The starting design is a 71-residue minibinder that lays two helices against its target, 2-C-methyl-D-erythritol 4-phosphate cytidylyltransferase from Lachnospiraceae.

Target: MYEGRKVYAIVLAAGSGRRMHSKQKKQFMEILGKPLFAWSAEKFDRHPSVDGIIITTSEEDIPYMKSLTGPLSKLCAIIPGGKERYNSVYNGLAEIRSIEHIDTDSASSENDPIVLIHDCARPMLTDPIIDDSIRYAAKYHATAIGMPVKDTIKILDEDHFVKSTPERSSVWLMETPQSFDFSLIYNAYRKLIDQEKAGRLMIPVTDDAMVVESYTGTRVRIVAGSYENIKITTPEDIKIAELYLSR

Starting design: SREELRARARELRDAQEAAQGRVNEVMDEVEEAKEEGPSEELERLKEEARQIIKALQEMGLALSRVLNALQ

Folding the sequences together gives this model.
């Protein structure tokens, strides 16, 4: 609960993990004896302001996920993800709507929930990141965790010559959580799904901030996170995560 | 030595965490100052944010080098 508003976390745990080159699915691979998804799910569960957790995972994995999540006292549901990341997010948002009995056609109320959308592949989530995600989403309505690029970036032309060099302080790497007023993000995703069903989806949807940018008049506010808040995508990333999490 | 590298990593991680919190506070103050219109305070806050962002980038590079040397 934050300033009279419920706080929900959607933990996305349905990835195939093809780049891991492992028989075990990425969300279940262990870091220091704990499944990847559980690192961040437990951070949300222990956080005093978080009221509920939704985990999305592959339908076939729901029984196994249930067996691993008994300790999560704030877990509201384990639900199937969809074909794409944005389908999984929409399923999580629809679940929150159902739990809270929210009418989608209503104007935003003063008790509109806050939603944090998080990739389970980012296990280095911290309480300060959750704190900032909640308080700045409450103030700015749409936020995303990120960090400025550390290295010089080049924009190339089609022939692989340098076209320009943007200022590094203006270029940010996106992380999660990405955090929103529930009514804002749900309605933005509704429009996205309607366009997909109509065969009119013309953009490659890569994160939740992009959905807000594309379907609303609300600007997304960047909130600084951590360079340690990496996404685990390769076996080498597991070793790095062990260093960060063993401190 | 490896002990020196680990101590340096801890130092950099602590400094990064403090700077991450501070830059978010300063960026929030920039938004509030913008609502009052152009001012010397607004420009001072913008410069402070730029300096903290630069420090974060420098610490991130330094930490990457230390962690790579530990592997």

Binder helix 1 runs from Arg13, beside target Glu228, to Glu31 and Glu32, beside target Tyr140 and Lys139. Helix 2 lies along the target's Met147–Lys150 stretch and reaches its Tyr244. Swaps always refer to the binder. All structures and binding outcomes here are computed, not measured.

Problem: Does Arg10→Trp/Gly60→Gln improve binding? Binder Arg10 (helix 1) grazes target Arg247, and binder Gly60 (helix 2) grazes target Lys150 and Tyr227.

Solution: No, predicted binding is worse. Both new side chains settle against those neighbours, but binder Ser64 loses its hydrogen bond to target Lys150, and binder Arg13 its packing against target Arg247. The added bulk may displace useful contacts.

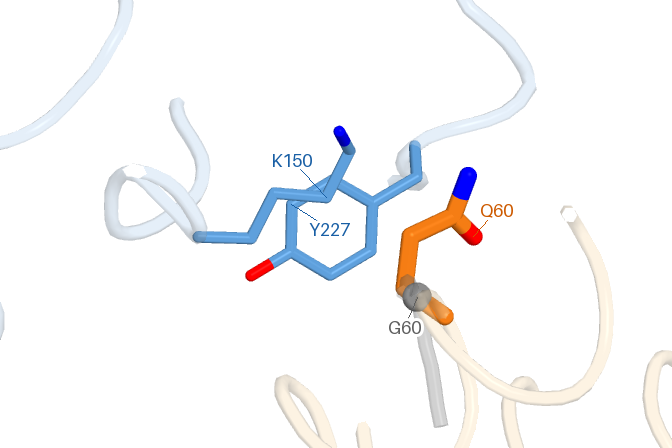
Gly60→Gln beside target Lys150 and Tyr227, with the old residue gray, the new one orange and target residues blue. Here and below, any dashes link polar atoms that lie close in one sampled model; some don't hold up in repeat predictions, and the text doesn't count them.

Problem: Is Arg10→Met/Asn24→Glu/Gln57→Arg affinity-enhancing, affinity-reducing or affinity-neutral? Binder Arg10 is peripheral. Asn24, in helix 1, hydrogen-bonds to target Asp132 and the Ala224 backbone, and Gln57, in helix 2, to the target's Val149 backbone.

Solution: Strongly affinity-reducing, as modelled. The binder shifts pose, with Met10 and Glu24 out of steady contact and Arg57 now at target Tyr244. Repulsion between binder Glu24 and target Asp132 may contribute.

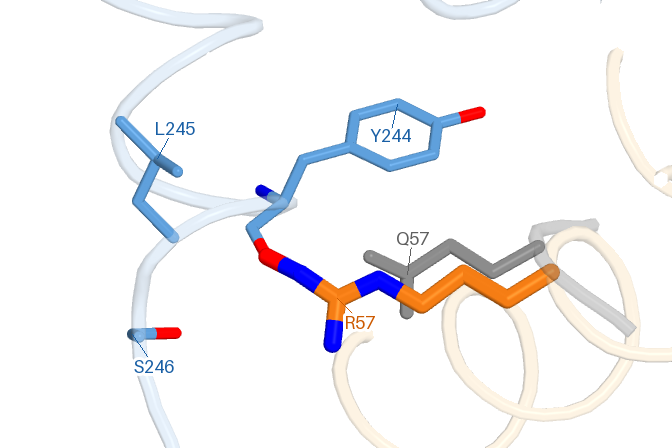
Gln57→Arg near target Tyr244, Leu245 and Ser246, with the old binder laid onto the new pose.

Problem: Could Glu25→Tyr/Asp28→Leu/Ser64→Tyr cost the binder some grip? In helix 1, Glu25 skims target Arg135 and Tyr136, while Asp28 forms a salt bridge with target Lys139 and hydrogen-bonds to target Tyr140. Binder Ser64 bonds to target Lys150.

Solution: Yes, the predicted grip loosens greatly, and no reliable pose emerges. Leucine cannot replace Asp28's polar bonds, though either tyrosine could also be responsible.

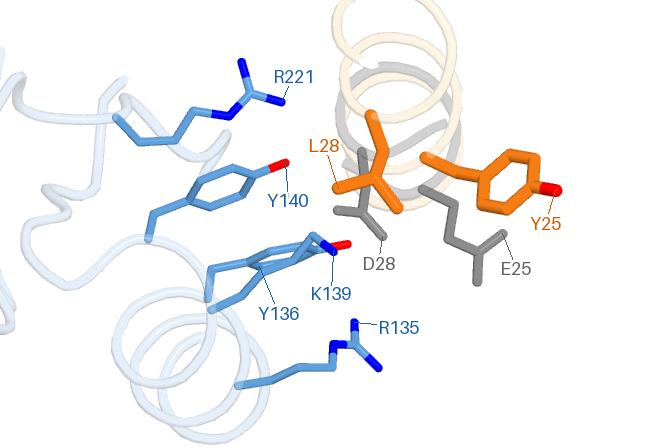
Asp28→Leu and Glu25→Tyr with target Arg135, Tyr136, Lys139 and Tyr140.

Problem: Which tag fits Gln20→Lys/Asn24→Asp/Met27→Phe: better, worse or tie? In helix 1, Gln20 hydrogen-bonds to the target's Gly225 backbone, Asn24 to target Asp132, and the Met27 backbone to target Arg221.

Solution: Worse, by a wide predicted margin, with the binder's placement uncertain. One possible cause is that aspartate puts a negative charge where an amide could donate a hydrogen bond to target Asp132.

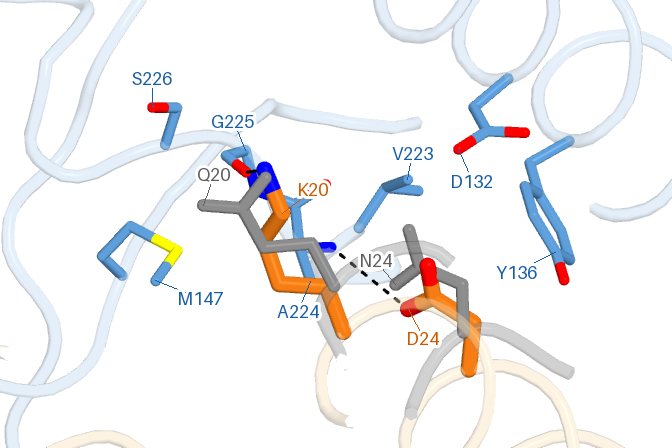
Asn24→Asp and Gln20→Lys with target Asp132, Ala224 and Gly225.

Problem: Is Asn24→His/Gln57→Asn/Leu61→Lys an improvement over the running best? Binder Asn24 nestles against target Tyr136, Val223 and Ala224, while binder Gln57 and Leu61 rest on target Pro148 and Lys150 respectively.

Solution: No, it is a large predicted step backward, without a dependable pose. Histidine may fit poorly, the shorter Asn57 may not reach its partner, and Lys61 may repel target Lys150.

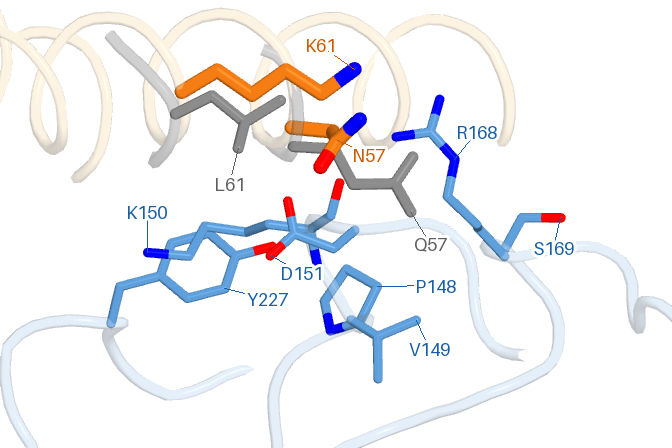
Gln57→Asn and Leu61→Lys near target Pro148, Val149 and Lys150, with the variant laid onto the earlier pose.

Problem: Does Glu17→Val/Gln20→Leu/Gln57→Leu make the design bind better? Glu17, in helix 1, brushes target Pro128, and the two glutamines bond to the target backbone at Gly225 and Val149.

Solution: No, it is predicted to bind worse. Binder Val17 has no steady partner, Leu20 lies against target Met147 and Ala224–Ser226, and Leu57 meets target Lys150. This packing apparently fails to repay the lost hydrogen bonds.

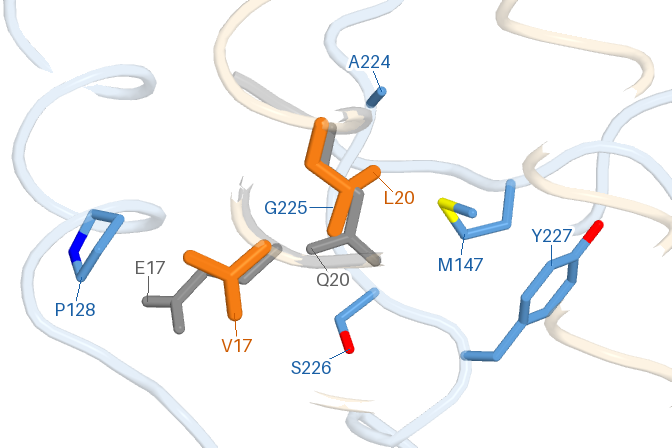
Gln20→Leu and Glu17→Val with target Pro128, Met147 and Gly225.

Problem: Does Arg13→Ala/Glu25→Ala enhance affinity, reduce it or leave it alone? Binder Arg13 forms a salt bridge with target Glu228 and bonds to the target's Tyr244 backbone, whereas binder Glu25 makes only glancing contact.

Solution: It reduces predicted affinity. Both alanines scarcely reach the target, although binder Gln16 gains contact with target Tyr227. Losing the arginine's interactions is the likelier cause.

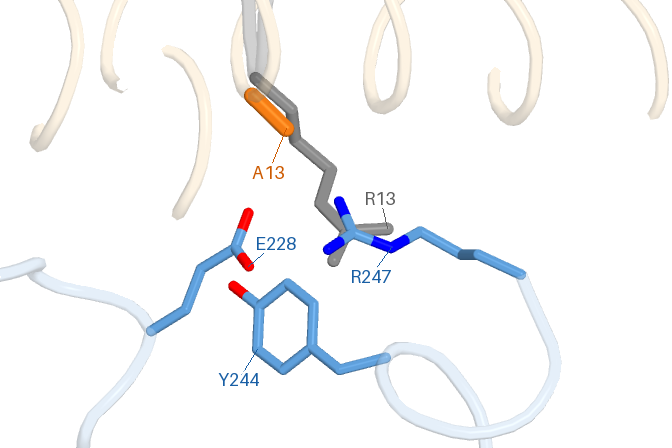
Arg13→Ala with target Glu228, Tyr244 and Arg247.

Problem: Could Glu31→Phe/Leu56→Met loosen the grip? Binder Glu31 touches target Tyr140 and pairs with the charge of target Arg221. Leu56, in helix 2, rests on target Met147.

Solution: No, the predicted grip tightens, and this candidate becomes the running best. Phe31 gives up the salt bridge but lies against target Tyr140, Met56 reaches both target Met147 and Pro148, and binder Gln16 meets target Tyr227. Aromatic packing, methionine's flexible reach or both may account for the gain.

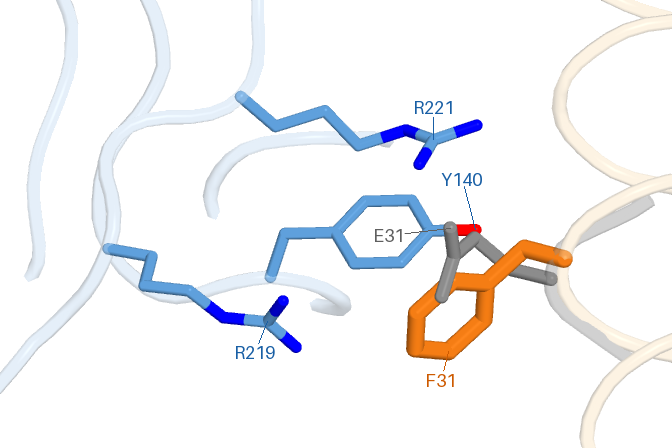
Glu31→Phe with target Tyr140, Arg219 and Arg221.

Problem: Better, worse or tie for Arg13→Pro/Asn24→Asp? The old side chains engage target Glu228 and Asp132 respectively.

Solution: Far worse in the prediction, which finds no trustworthy pose. Proline may distort helix 1 while removing a salt bridge, and aspartate may repel target Asp132.

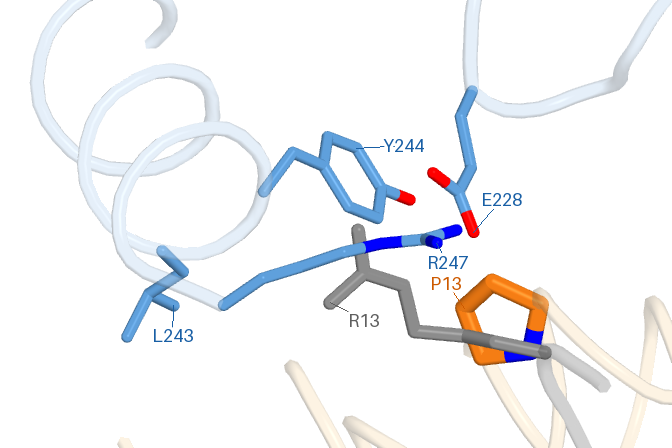
Arg13→Pro near target Glu228, Tyr244 and Arg247, with the variant laid onto the earlier pose.

Problem: Does Arg13→Ser/Glu17→Leu/Gln57→Tyr improve on the running best? Binder Arg13 pairs with target Glu228, Glu17 skims target Pro128, and Gln57 bonds to the target's Val149 backbone.

Solution: No, predicted binding falls sharply. Ser13 hydrogen-bonds to target Glu228, Leu17 grazes target Thr126, and Tyr57 bonds to target Arg168 and the Lys150 backbone. Despite some new packing elsewhere, binder Gln20 loses its hold on target Met147, Gly225 and Ser226. That loss and the missing salt bridge probably outweigh the gains.

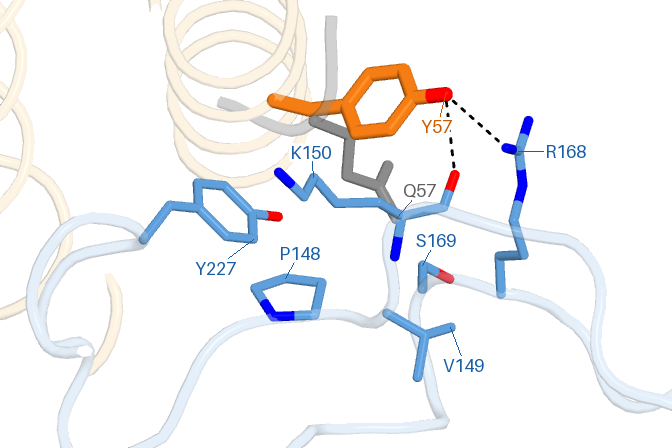
Gln57→Tyr with target Val149, Lys150 and Arg168.

Problem: Does Leu63→Phe/Ser64→Asp/Leu67→Ile improve binding? In helix 2, Leu63 only just reaches target Glu228 and Tyr244, Ser64 hydrogen-bonds to target Lys150, and Leu67 leans on target Tyr244.

Solution: Yes, predicted binding goes up, and all three swaps are carried forward. Phe63 sits against target Glu228 and Tyr244, Asp64 forms a salt bridge with target Lys150, and Ile67 keeps the tyrosine contact. Fuller packing and charge pairing plausibly both help.

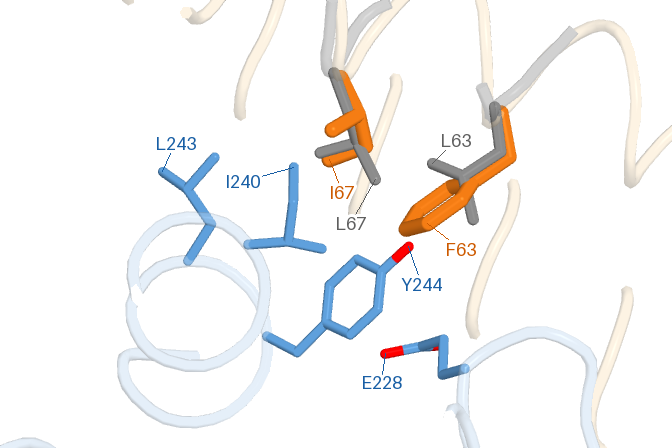
Leu67→Ile and Leu63→Phe with target Glu228, Leu243 and Tyr244.

Problem: Is Gln16→Met/Glu35→Lys/Ala49→Leu affinity-enhancing, affinity-reducing or affinity-neutral? Binder Gln16 (helix 1) rests on target Tyr227, while binder Glu35 (helix 1) and Ala49 (helix 2) have no lasting target contact.

Solution: Affinity-enhancing, as computed, so this becomes the running best. Met16 merely grazes target Tyr227, and the other two remain out of contact. Binder Phe31 gains packing against target Arg221, while binder Arg13 loses its bond to the target's Tyr244 backbone. The contacts do not clearly explain the gain.

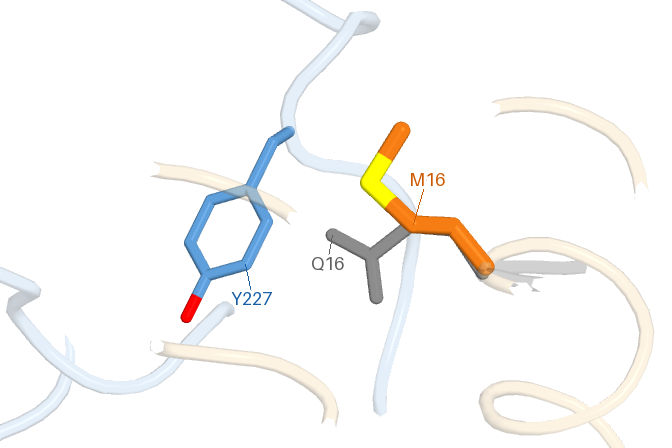
Gln16→Met with target Tyr227.

Problem: Could Gln20→Trp/Asn24→Val/Phe31→Leu cost some grip? Binder Gln20 now rests on target Gly225, Asn24 bonds to target Asp132 and Ala224, and Phe31 touches target Tyr140 and Arg221.

Solution: Yes, the modelled grip is far looser and the pose unresolved. Valine's side chain cannot hydrogen-bond, tryptophan may crowd the target backbone, and leucine removes an aromatic face. Any of these could contribute.

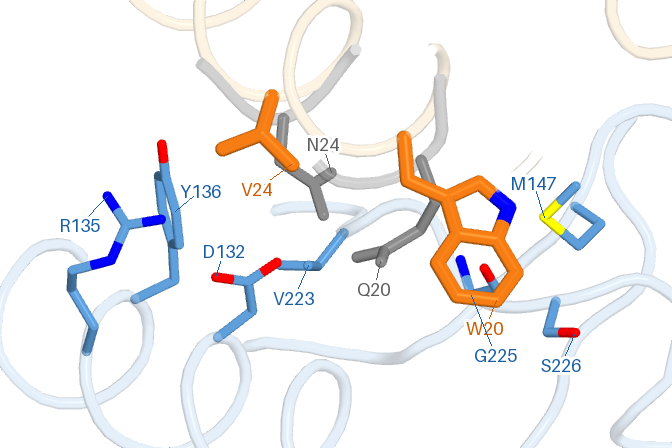
Gln20→Trp and Asn24→Val with target Asp132, Tyr136 and Gly225.

Problem: Would you tag Arg13→Tyr/Asn24→Ile/Met56→Tyr better, worse or tie? Binder Arg13 and Asn24 engage target Glu228 and Asp132, and binder Met56 covers target Met147 and Pro148.

Solution: Much worse, by prediction, with no convincing placement. Removing polar anchors from helix 1 is a likely cause, and Tyr56 may also be too bulky.

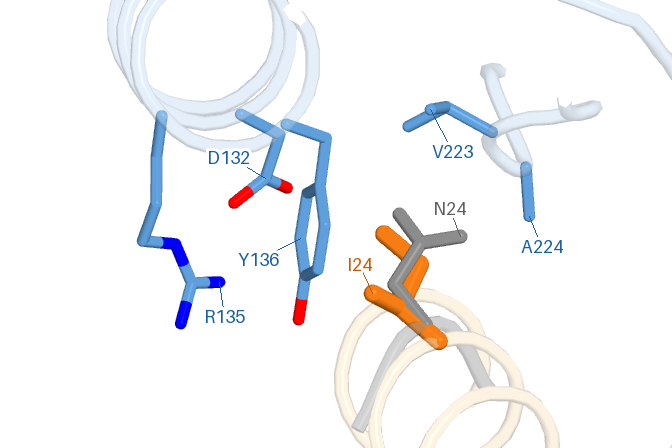
Asn24→Ile with target Asp132, Tyr136 and Ala224.

Problem: Is Gly60→Glu/Asp64→Ser/Ile67→Val an improvement over the running best? Binder Gly60 skims target Lys150 and Tyr227, Asp64 pairs with that lysine, and Ile67 touches target Leu243 and Tyr244.

Solution: No, it is a predicted step backward. Glu60 takes over the lysine salt bridge, Ser64 has no steady partner, and Val67 keeps only target Leu243. Binder Arg13 regains target Tyr244 but loses target Glu228, so moving the acid may unsettle neighbouring contacts.

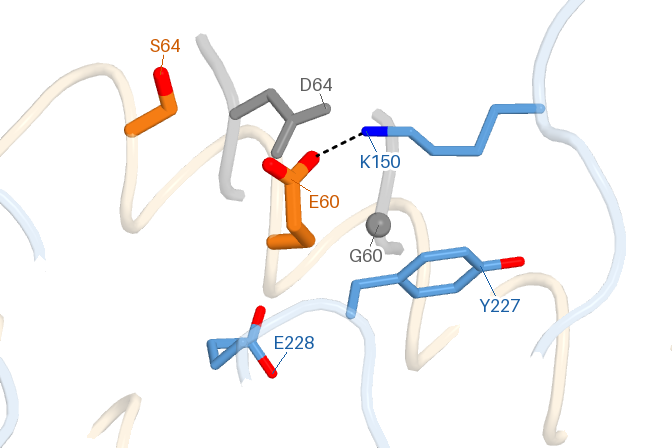
Gly60→Glu and Asp64→Ser with target Lys150, Tyr227 and Glu228.

Problem: Does Arg13→Lys/Gln20→Met/Asn24→Asp make the design bind better? Binder Arg13 contacts target Glu228 and Arg247, Gln20 touches target Gly225, and Asn24 bonds to target Asp132 and Ala224.

Solution: No, it is expected to bind worse. Lys13 keeps the salt bridge, and Met20 meets target Met147 and Ala224. Asp24 retains the backbone bond but faces the like charge of target Asp132, a plausible penalty. Binder Met27 and Phe31 also lose contacts with target Arg221.

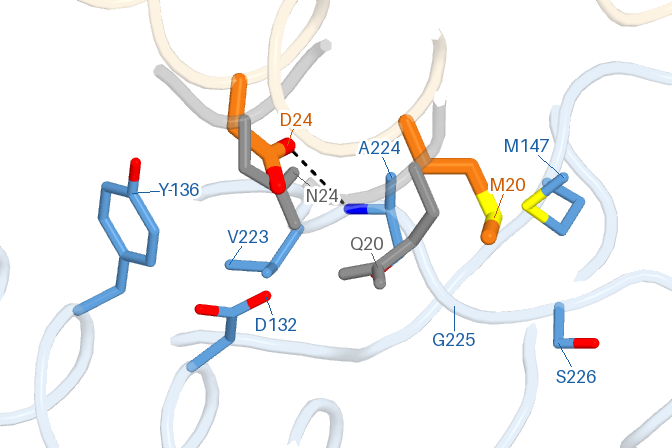
Asn24→Asp and Gln20→Met with target Asp132, Met147 and Ala224.

Problem: Is Arg13→Phe/Asn24→Glu/Met56→Phe enhancing, reducing or neutral for affinity? The old residues' partners include target Glu228, Asp132 and Met147 respectively.

Solution: Strongly reducing, in the prediction, and the pose is too uncertain to read. The likely liabilities are a lost salt bridge at binder position 13 and an acid facing target Asp132.

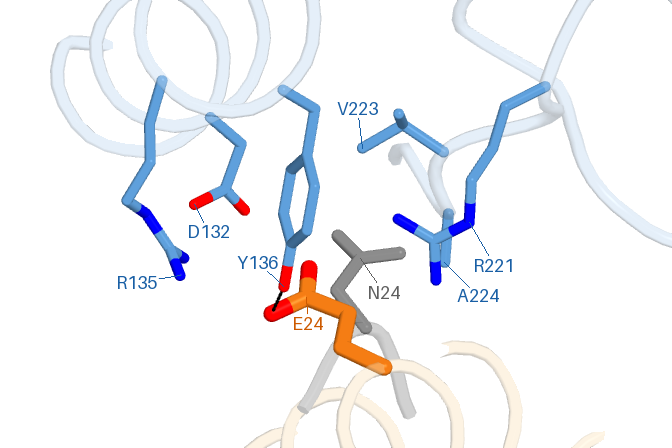
Asn24→Glu with target Asp132, Tyr136 and Ala224.

Problem: Could Glu17→His/Glu25→Tyr/Gly60→Ser weaken the grip? Binder Glu17 now sits near the like-charged target Glu228, Glu25 brushes target Arg135 and Tyr136, and Gly60 brushes target Lys150 and Tyr227.

Solution: Yes, the predicted grip loosens. His17 and Ser60 gain hydrogen bonds to target Glu228 and Lys150 respectively, while Tyr25 stays marginal. However, binder Arg13 and Gln57 lose their packing against target Arg247 and Pro148, which may outweigh the new bonds.

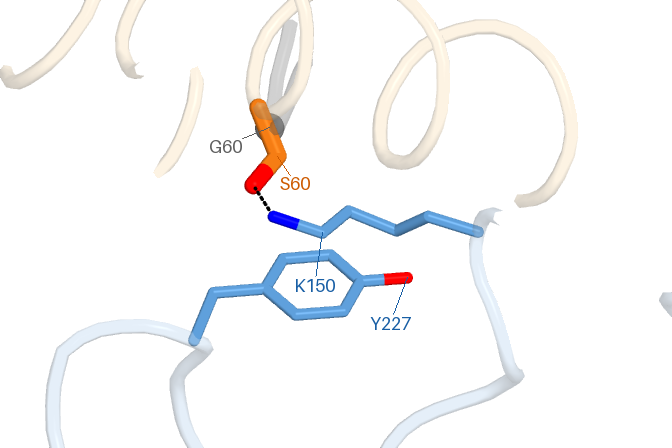
Gly60→Ser with target Lys150 and Tyr227.

The best design overall carries Glu31→Phe/Leu56→Met, Leu63→Phe/Ser64→Asp/Leu67→Ile and Gln16→Met/Glu35→Lys/Ala49→Leu. It is predicted to bind far better than the start, with a confidently modelled interface.

Final design: SREELRARARELRDAMEAAQGRVNEVMDEVFEAKKEGPSEELERLKEELRQIIKAMQEMGLAFDRVINALQ

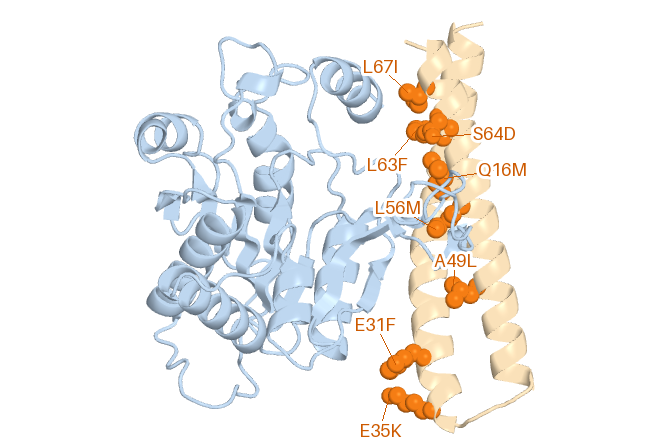
The whole final complex, with the target pale blue, the binder pale orange and side chains that differ from the start as orange spheres.

On binder helix 1, the predictions favor polar anchors: a positive residue at 13 for target Glu228, glutamine at 20 beside target Gly225, asparagine at 24 for target Asp132 and the Ala224 backbone, and aspartate at 28 for target Lys139. Beyond these, binder Phe31 suits target Tyr140.

On helix 2, they favor methionine at 56 against target Met147 and Pro148, glutamine at 57 for the target's Val149 backbone, and an acid at 64 for target Lys150. Binder Phe63 and Ile67 supply packing around target Tyr244.

The predictions disfavor candidates that replace binder Asn24, whether with an acid, histidine or a hydrophobic residue, as well as those that alter Arg13, Gln20 or Gln57 or add a side chain at Gly60. Because the swaps come in groups, each single-position preference is an inference. Overall, the modelled gains come with added packing and charge pairing that leave the main polar anchors in place.